The target is a CULT domain-containing protein from Gammaproteobacteria.

Target sequence: MDYLDKKPPSPPPDTVERWLPDLADPLTDTQAGPEVIDGEPQVRCRACLNQLTSSSELIPVEGVCQHFFTNPEGIGFDLQTYLRVPGVELGGSPTEYFSWFPGFAWQHAFCRRCHGQMGWYFSCDGEAGFFGLITDRLLLD

Starting minibinder: QEKSFRERFDEVEERLLEALREKGAERFAKILKDNADEILEELEFDEDEERLAFIFLSQFFGPMEIESEEDILRKLKEDDDYFAAFVERLARQ

Predicted structure:
């Protein structure tokens, strides 16, 4: 009955140990909102074409830049992980409920222009945060 | 004069948390389950604020697609385990 007692099984421990985030301070940069582009392919909101970030911000998390997760309802999400995404705003207080990255809280991330959901921001005290953007909501050019 | 998306979201959260504290977790959850409009109308939320309210409430169920506001309410009505979990999570606020 209590969903707190029925958490998904933890991923294998070796996936967490293989990656340490860059310790730059991306949180303040990811809240800025202006365009990040300088000659790199752009990553835009598919719905409104707002620039979200550039391909140079793509980073590996746990060794890979692309992740597939399911939420507690069985809905699958294909994510690309980015260090900075100035084109989004965060919503909600950070929460660890059913986080896909152990030890990281998450917040919803919304396009600054149209406020469509783009993915989530994952944060952990003392470590650099990162974004998981829902791939099929992006336009990659 | 015009409030940012983040400022409006923070205000909606604060008002929901105030209603939660006033009613208590079980009563707040039961009103949402039985008649969510009662809380939304009491707080005088417009359509945009209702969306932000459900974004906040969705966090109690894990990462999810926000466009599924009706799914949250449906699950509260149809699944006693979801309702009980929601009550427990609200009580921790």
């Amino acid at each position: 009955m209590d969903y707190l007692d029925k958490k998904p099984p933890s991923p294998p421990p070796d996936t967490v140990e293989r990656w340490l985030p860059d310790l730059a301070d991306p949180l303040t940069d990811t809240q800025a909102g202006p365009e990040v582009i300088d000659g790199e392919p752009q990553v835009r909101c598919r719905a409104c074409l707002n620039q979200l970030t550039s391909s140079s911000e793509l980073i590996p998390v746990e060794g890979v830049c692309q992740h597939f997760f399911t939420n507690p309802e069985g809905i699958g999400f294909d994510l690309q992980t980015y260090l900075r995404v100035p084109g989004v705003e965060l919503g909600g207080s950070p929460t660890e409920y059913f986080s896909w990255f152990p030890g990281f809280a998450w917040q919803h991330a919304f396009c600054r222009r149209c406020h469509g959901q783009m993915g989530w921001y994952f944060s952990c005290d003392g470590e650099a945060g990162f974004f998981g953007l829902i791939t099929d909501r992006l336009l990659l050019d | 004069q015009e409030k940012s998306f983040r400022e409006r979201f923070d205000e909606v959260e604060e008002r929901l948390l105030e209603a939660l504290r006033e009613k208590g977790a079980e009563r707040f959850a039961k009103i949402l389950k039985d008649n969510a409009d009662e809380i939304l109308e009491e707080l005088e939320f417009d359509e945009d604020e209702e969306r932000l309210a459900f974004i906040f409430l969705s966090q109690f169920f894990g990462p999810m697609e926000i466009e599924s506001e009706e799914d949250i309410l449906r699950k509260l009505k149809e699944d006693d385990d979801y309702f009980a979990a929601f009550v427990e999570r609200l009580a921790r606020q």

All structures and binding outcomes here are predicted by a model, not measured.

The first mutant carries Gln59Glu. In the binder's helix 4, Gln59 rests against target Gly92, Thr95, Trp106 and His108 and hydrogen-bonds to the Ser93 backbone. Predicted binding is much weaker, so the starting design remains the parent. The model cannot place the mutant reliably. Glutamate has nearly glutamine's shape, but it lacks the amide's hydrogen-bond donor and probably buries a charge.

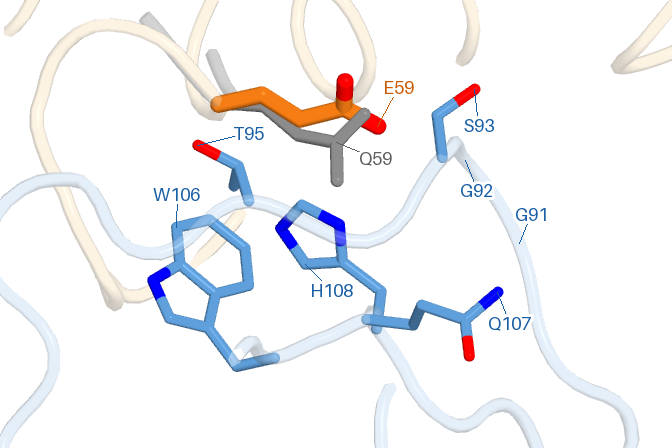
Gln59Glu near target Ser93, Trp106 and His108, with the old side chain gray, the new one orange and target residues blue. In every panel, a dashed line is a polar contact in that particular model; the discussion ignores those that don't recur across predictions.

Arg51Lys changes a helix 4 residue that hydrogen-bonds to the backbone of target His115. Predicted binding is essentially unchanged, and the parent stays. Lysine makes no lasting contact, which suggests that this hydrogen bond is dispensable.

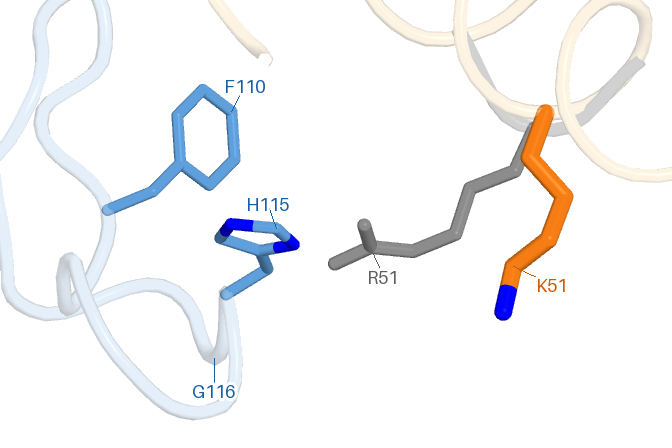
Arg51Lys beside target Phe110, His115 and Gly116.

Phe5Leu, Phe61His and Met64Leu come together. Phe5 in helix 1 lies against target Glu89, Phe110 and His115, Phe61 in helix 4 grazes target Pro72 and Phe98, and loop residue Met64 hydrogen-bonds through its backbone to target Gln117. The modelled interface deteriorates sharply. No dependable pose emerges, and the three effects cannot be separated.

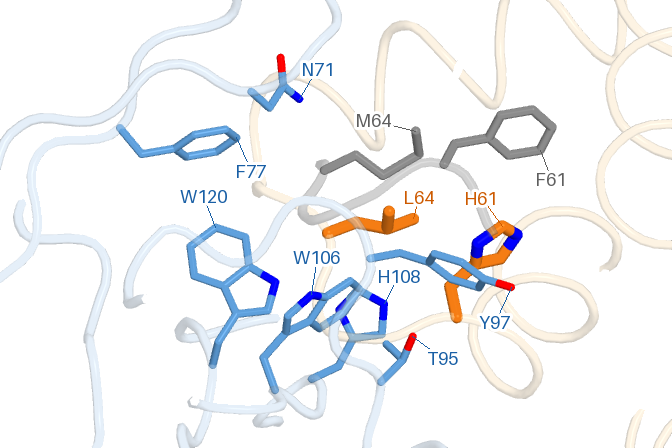
Met64Leu and Phe61His overlaid on the parent's pose, near target Phe77, Tyr97 and Trp106.

Ile55Ala shortens a helix 4 side chain that presses on target His108 and Phe110. The mutant is expected to be a much stronger binder and becomes the parent. The Ala55 backbone hydrogen-bonds to target His108, while binder Tyr82 gains packing and a hydrogen bond with target Glu73. The smaller side chain may let the helix settle closer.

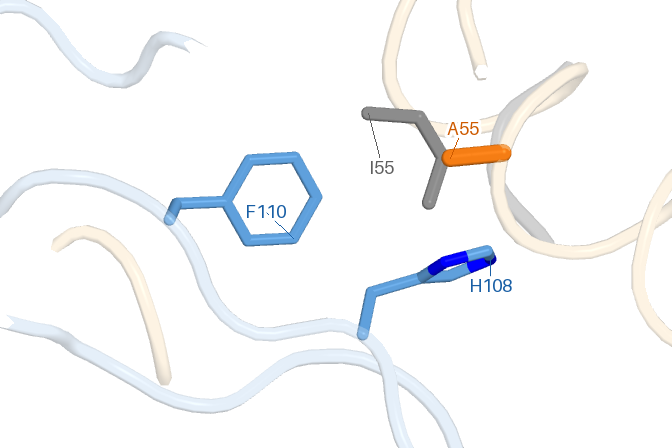
Ile55Ala beside target His108 and Phe110.

Phe60Tyr adds a hydroxyl to a helix 4 ring that brushes target Tyr97 and Phe98. The predicted effect is strongly negative, and the binder's placement becomes uncertain. Such light contacts do not explain the loss, though the hydroxyl may lack room or a partner.

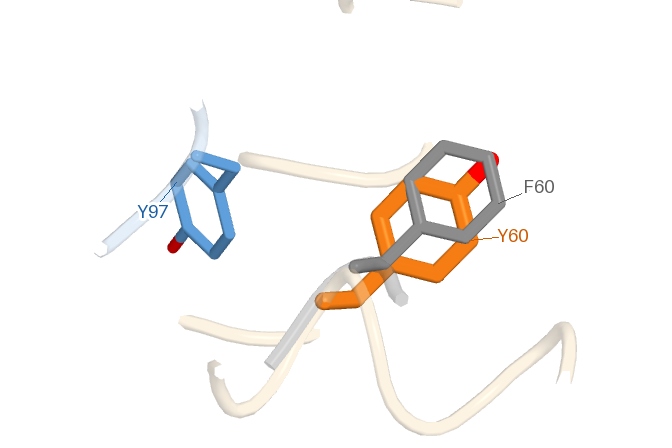
Phe60Tyr beside target Tyr97.

The next mutant combines Phe9Tyr, Arg51Phe and Phe61Ile. Phe9 in helix 1 covers target Gly91, Gly92 and Phe110, Arg51 bonds to target His115, and Phe61 skims target Pro72 and Phe98. By the model, this mutant is far less likely to bind. Tyr9 and Ile61 keep the same neighbours, Phe51 trades the hydrogen bond for packing against target Phe110, and binder Tyr82 loses its hydrogen bond to target Glu73. This mutant alone cannot show which mutation is responsible.

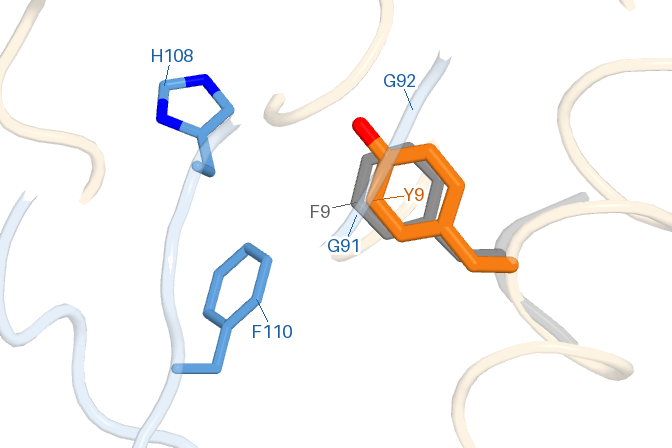
Phe9Tyr beside target Gly91, Gly92 and Phe110.

Glu13Asn and Ile66Asp accompany Arg51Lys. Glu13 in helix 1 hydrogen-bonds to target Ser93, and loop residue Ile66 nestles against target His108, Phe110 and Gln117, with a backbone bond to Gln117. Predicted binding is far weaker, with no reliable pose. Since Arg51Lys is neutral alone, suspicion falls on shortening residue 13 or putting a charge against the target's rings.

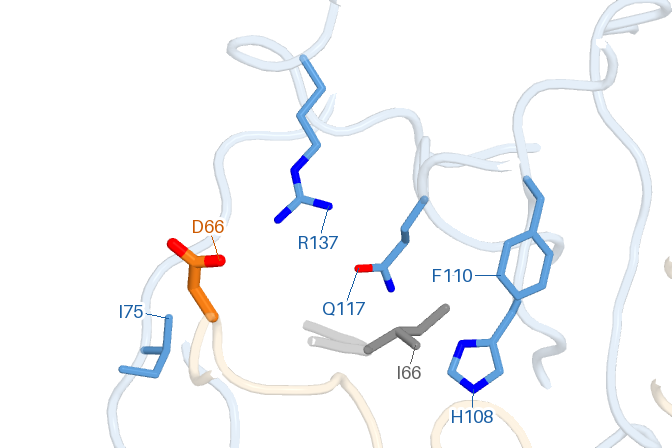
Ile66Asp overlaid on the parent's pose, near target His108, Phe110 and Gln117.

Ala29Arg, Glu67Gly and Arg89Met are spread across the binder. Ala29 in helix 2 has no persistent target contact, loop residue Glu67 grazes target Gln117 and Arg137, and Arg89 in helix 6 leans on target Tyr97 and Phe98. The modelled interface deteriorates greatly, and no trustworthy complex results. Arginine pairs well with aromatic rings, so losing Arg89 is a plausible but unproven cause.

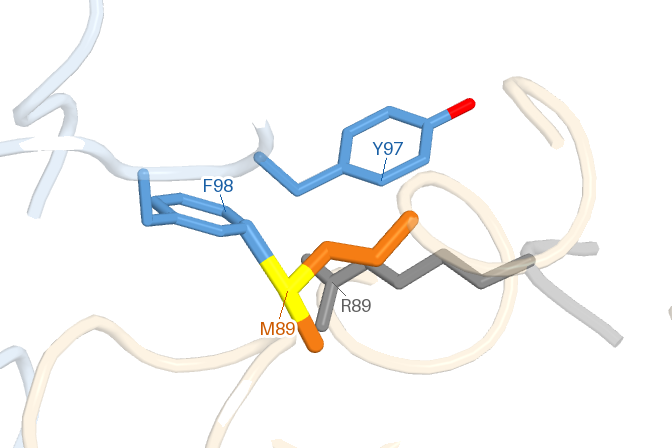
Arg89Met beside target Tyr97 and Phe98.

Glu13Tyr, Ala55Ser and Gly62Met each enlarge a residue. Glu13 bonds to target Ser93 and Ala55 to target His108, while Gly62 in the loop lightly meets target Tyr97, Phe98 and Trp106. This is expected to be a much weaker binder. The model finds no convincing placement, perhaps because of crowding or because the loop needs glycine's backbone freedom.

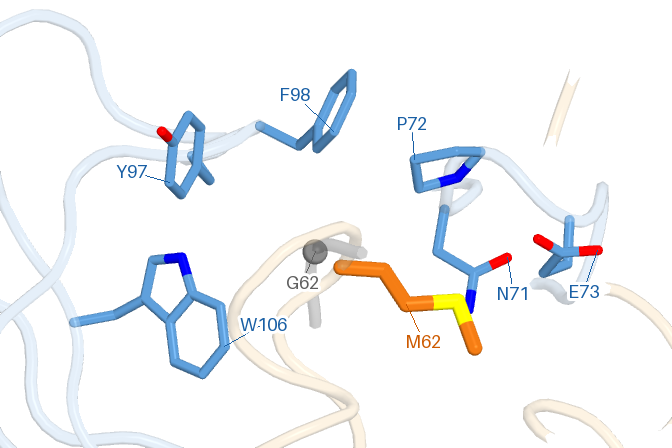
Gly62Met overlaid on the parent's pose, near target Tyr97, Phe98 and Trp106.

Phe61Ile now appears alone, removing the ring that skims target Pro72 and Phe98. Its predicted effect is large and negative. Ile61 brushes both residues and target Glu73. Elsewhere, binder Lys75 loses its salt bridge to Glu73, binder Tyr82 stops packing there, and binder Gln59 exchanges packing on target His108 for a backbone bond to Thr95. The cost may come from a shift in how the whole binder sits.

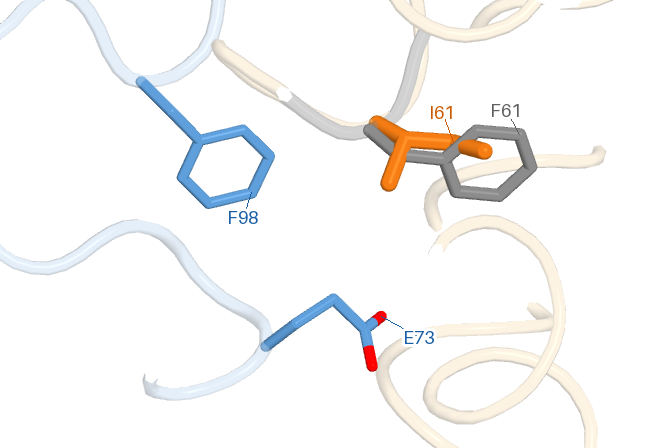
Phe61Ile beside target Glu73 and Phe98.

Arg51Phe, also alone, replaces the side chain that bonds to the backbone of target His115. Predicted binding is weaker. Phe51 lies against target Phe110 instead. Because lysine gives up the same bond without penalty, the likelier cause is the bulky ring or the missing positive charge.

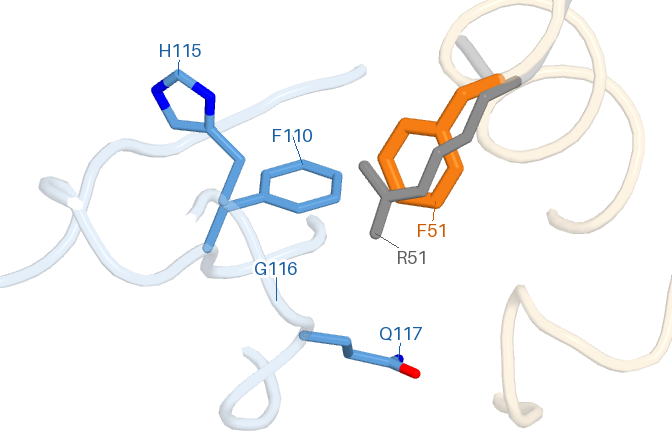
Arg51Phe beside target Phe110 and His115.

Phe9Tyr and Phe61Ile return with Glu65Asp. Phe9 covers target Gly91, Gly92 and Phe110, Phe61 grazes target Pro72 and Phe98, and loop residue Glu65 touches target Phe77 and forms a salt bridge with Arg137. The modelled interface improves, and this mutant becomes the parent. Tyr9 and Asp65 retain their predecessors' contacts, Ile61 packs against target Pro72, and binder Asp71 reaches target Glu73. Binder Gln59 gains a backbone bond to target Thr95 but leaves Trp106 and His108, and binder Glu13 loses a bond to target Ser93. The shorter aspartate may seat the loop in a way that suits Ile61, which is costly alone. Glu65Asp is not isolated, however, so the credit belongs to the combination.

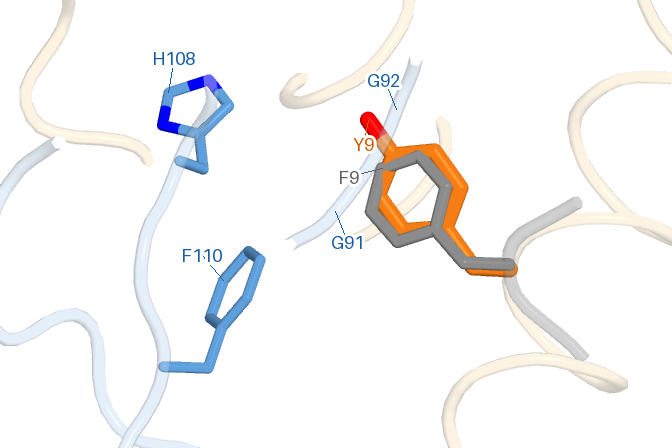
Phe9Tyr near target Gly91, Gly92, His108 and Phe110.

Arg51Ile, Pro63Gly and Asp65Phe follow. Loop residue Pro63 sits among target Phe98, Trp100, Trp106 and Trp120, its backbone hydrogen-bonded to Asn71. Arg51 bonds to target His115, and Asp65 meets target Phe77 and Arg137. The mutant is much less likely to bind, by the model, and has no settled pose. Removing both the proline ring and the salt-bridging acid probably leaves the loop poorly anchored.

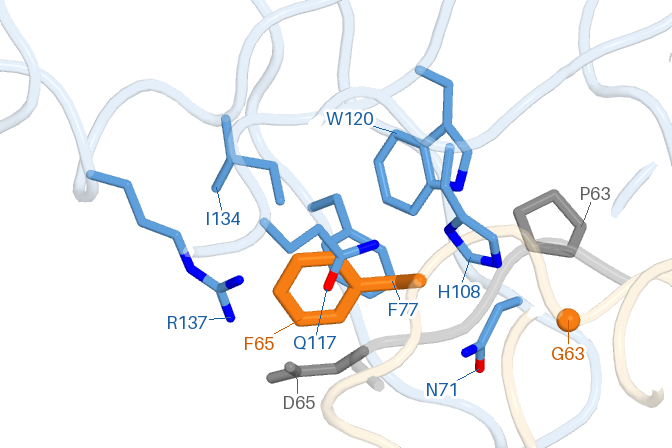
Pro63Gly and Asp65Phe overlaid on the parent's pose, near target Phe77, Trp120 and Arg137.

Ile61Glu puts an acid where isoleucine rests on target Pro72. Predicted binding is much weaker, and the pose is unreliable. A carboxylate is presumably a poor partner for proline's nonpolar ring.

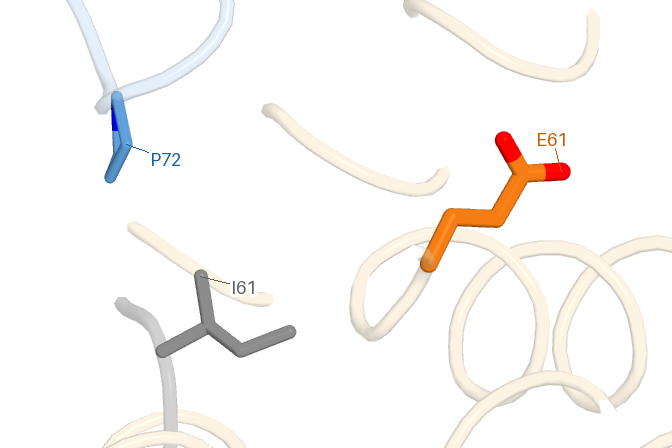
Ile61Glu overlaid on the parent's pose, beside target Pro72.

Pro63Gly by itself removes the ring enclosed by target Phe98, Trp100, Trp106 and Trp120. The predicted effect is strongly negative, with no credible placement. Glycine likely leaves this aromatic pocket empty and loosens the loop, which could also account for the earlier mutant containing it.

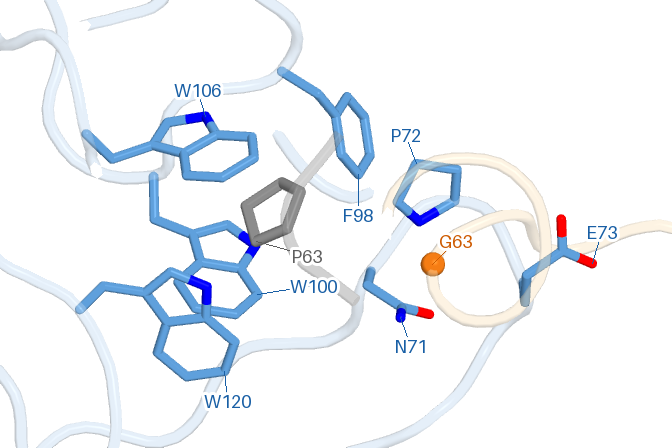
Pro63Gly overlaid on the parent's pose, among target Phe98, Trp100, Trp106 and Trp120.

Arg51Glu joins Tyr82Arg and Arg89Met, both in helix 6. Arg51 bonds to target His115, Tyr82 brushes target Pro72, and Arg89 lies on target Tyr97. The modelled interface deteriorates severely, leaving the pose uncertain. Charge reversal at position 51 or lost helix 6 packing could each contribute.

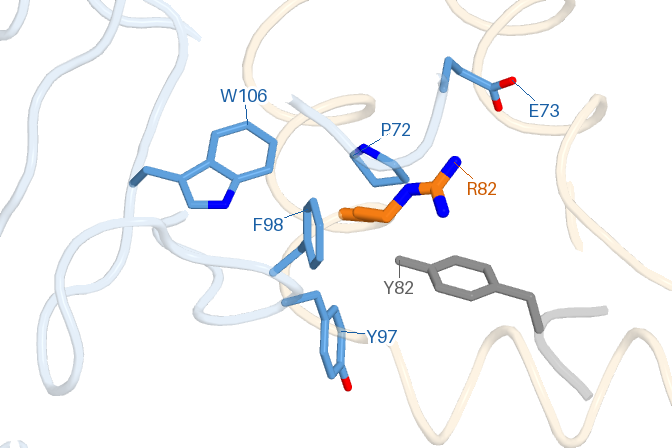
Tyr82Arg overlaid on the parent's pose, near target Pro72, Glu73 and Tyr97.

The best design carries Phe9Tyr, Ile55Ala, Phe61Ile and Glu65Asp. Its interface is confidently modelled, and it is expected to be a much stronger binder than the starting design.

Final sequence: QEKSFRERYDEVEERLLEALREKGAERFAKILKDNADEILEELEFDEDEERLAFAFLSQFIGPMDIESEEDILRKLKEDDDYFAAFVERLARQ

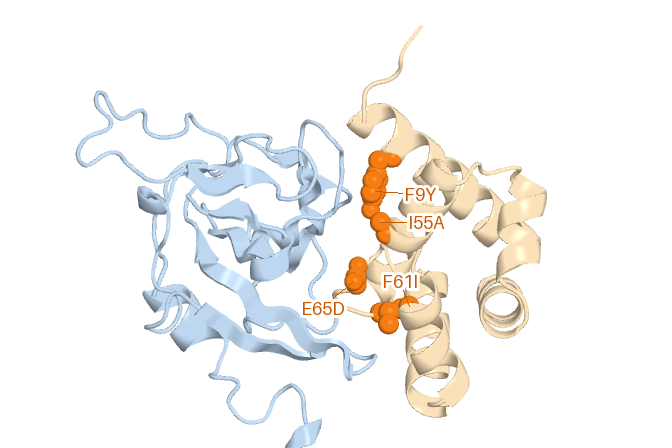
The final complex, with the target pale blue, the binder pale orange and side chains that differ from the start as orange spheres.

Against this target, the predictions favor a binder anchored by helix 4 and the loop after it. The clearest preferences are proline at 63 for the target's aromatic pocket, a small alanine at 55 beside target His108, neutral glutamine at 59 near target Ser93, and phenylalanine over tyrosine at 60. Position 61 suits a nonpolar side chain, with isoleucine favored only alongside Tyr9 and Asp65. Contacts and combined mutants suggest, less firmly, aromatic rings at 5 and 9, an acid at 65 facing target Arg137, a hydrophobic residue at 66, and arginine at 89 against target Tyr97. Position 51 accepts arginine or lysine. The predictions disfavor acids at 59 and 61, phenylalanine at 51, bulk at 55 and glycine at 63.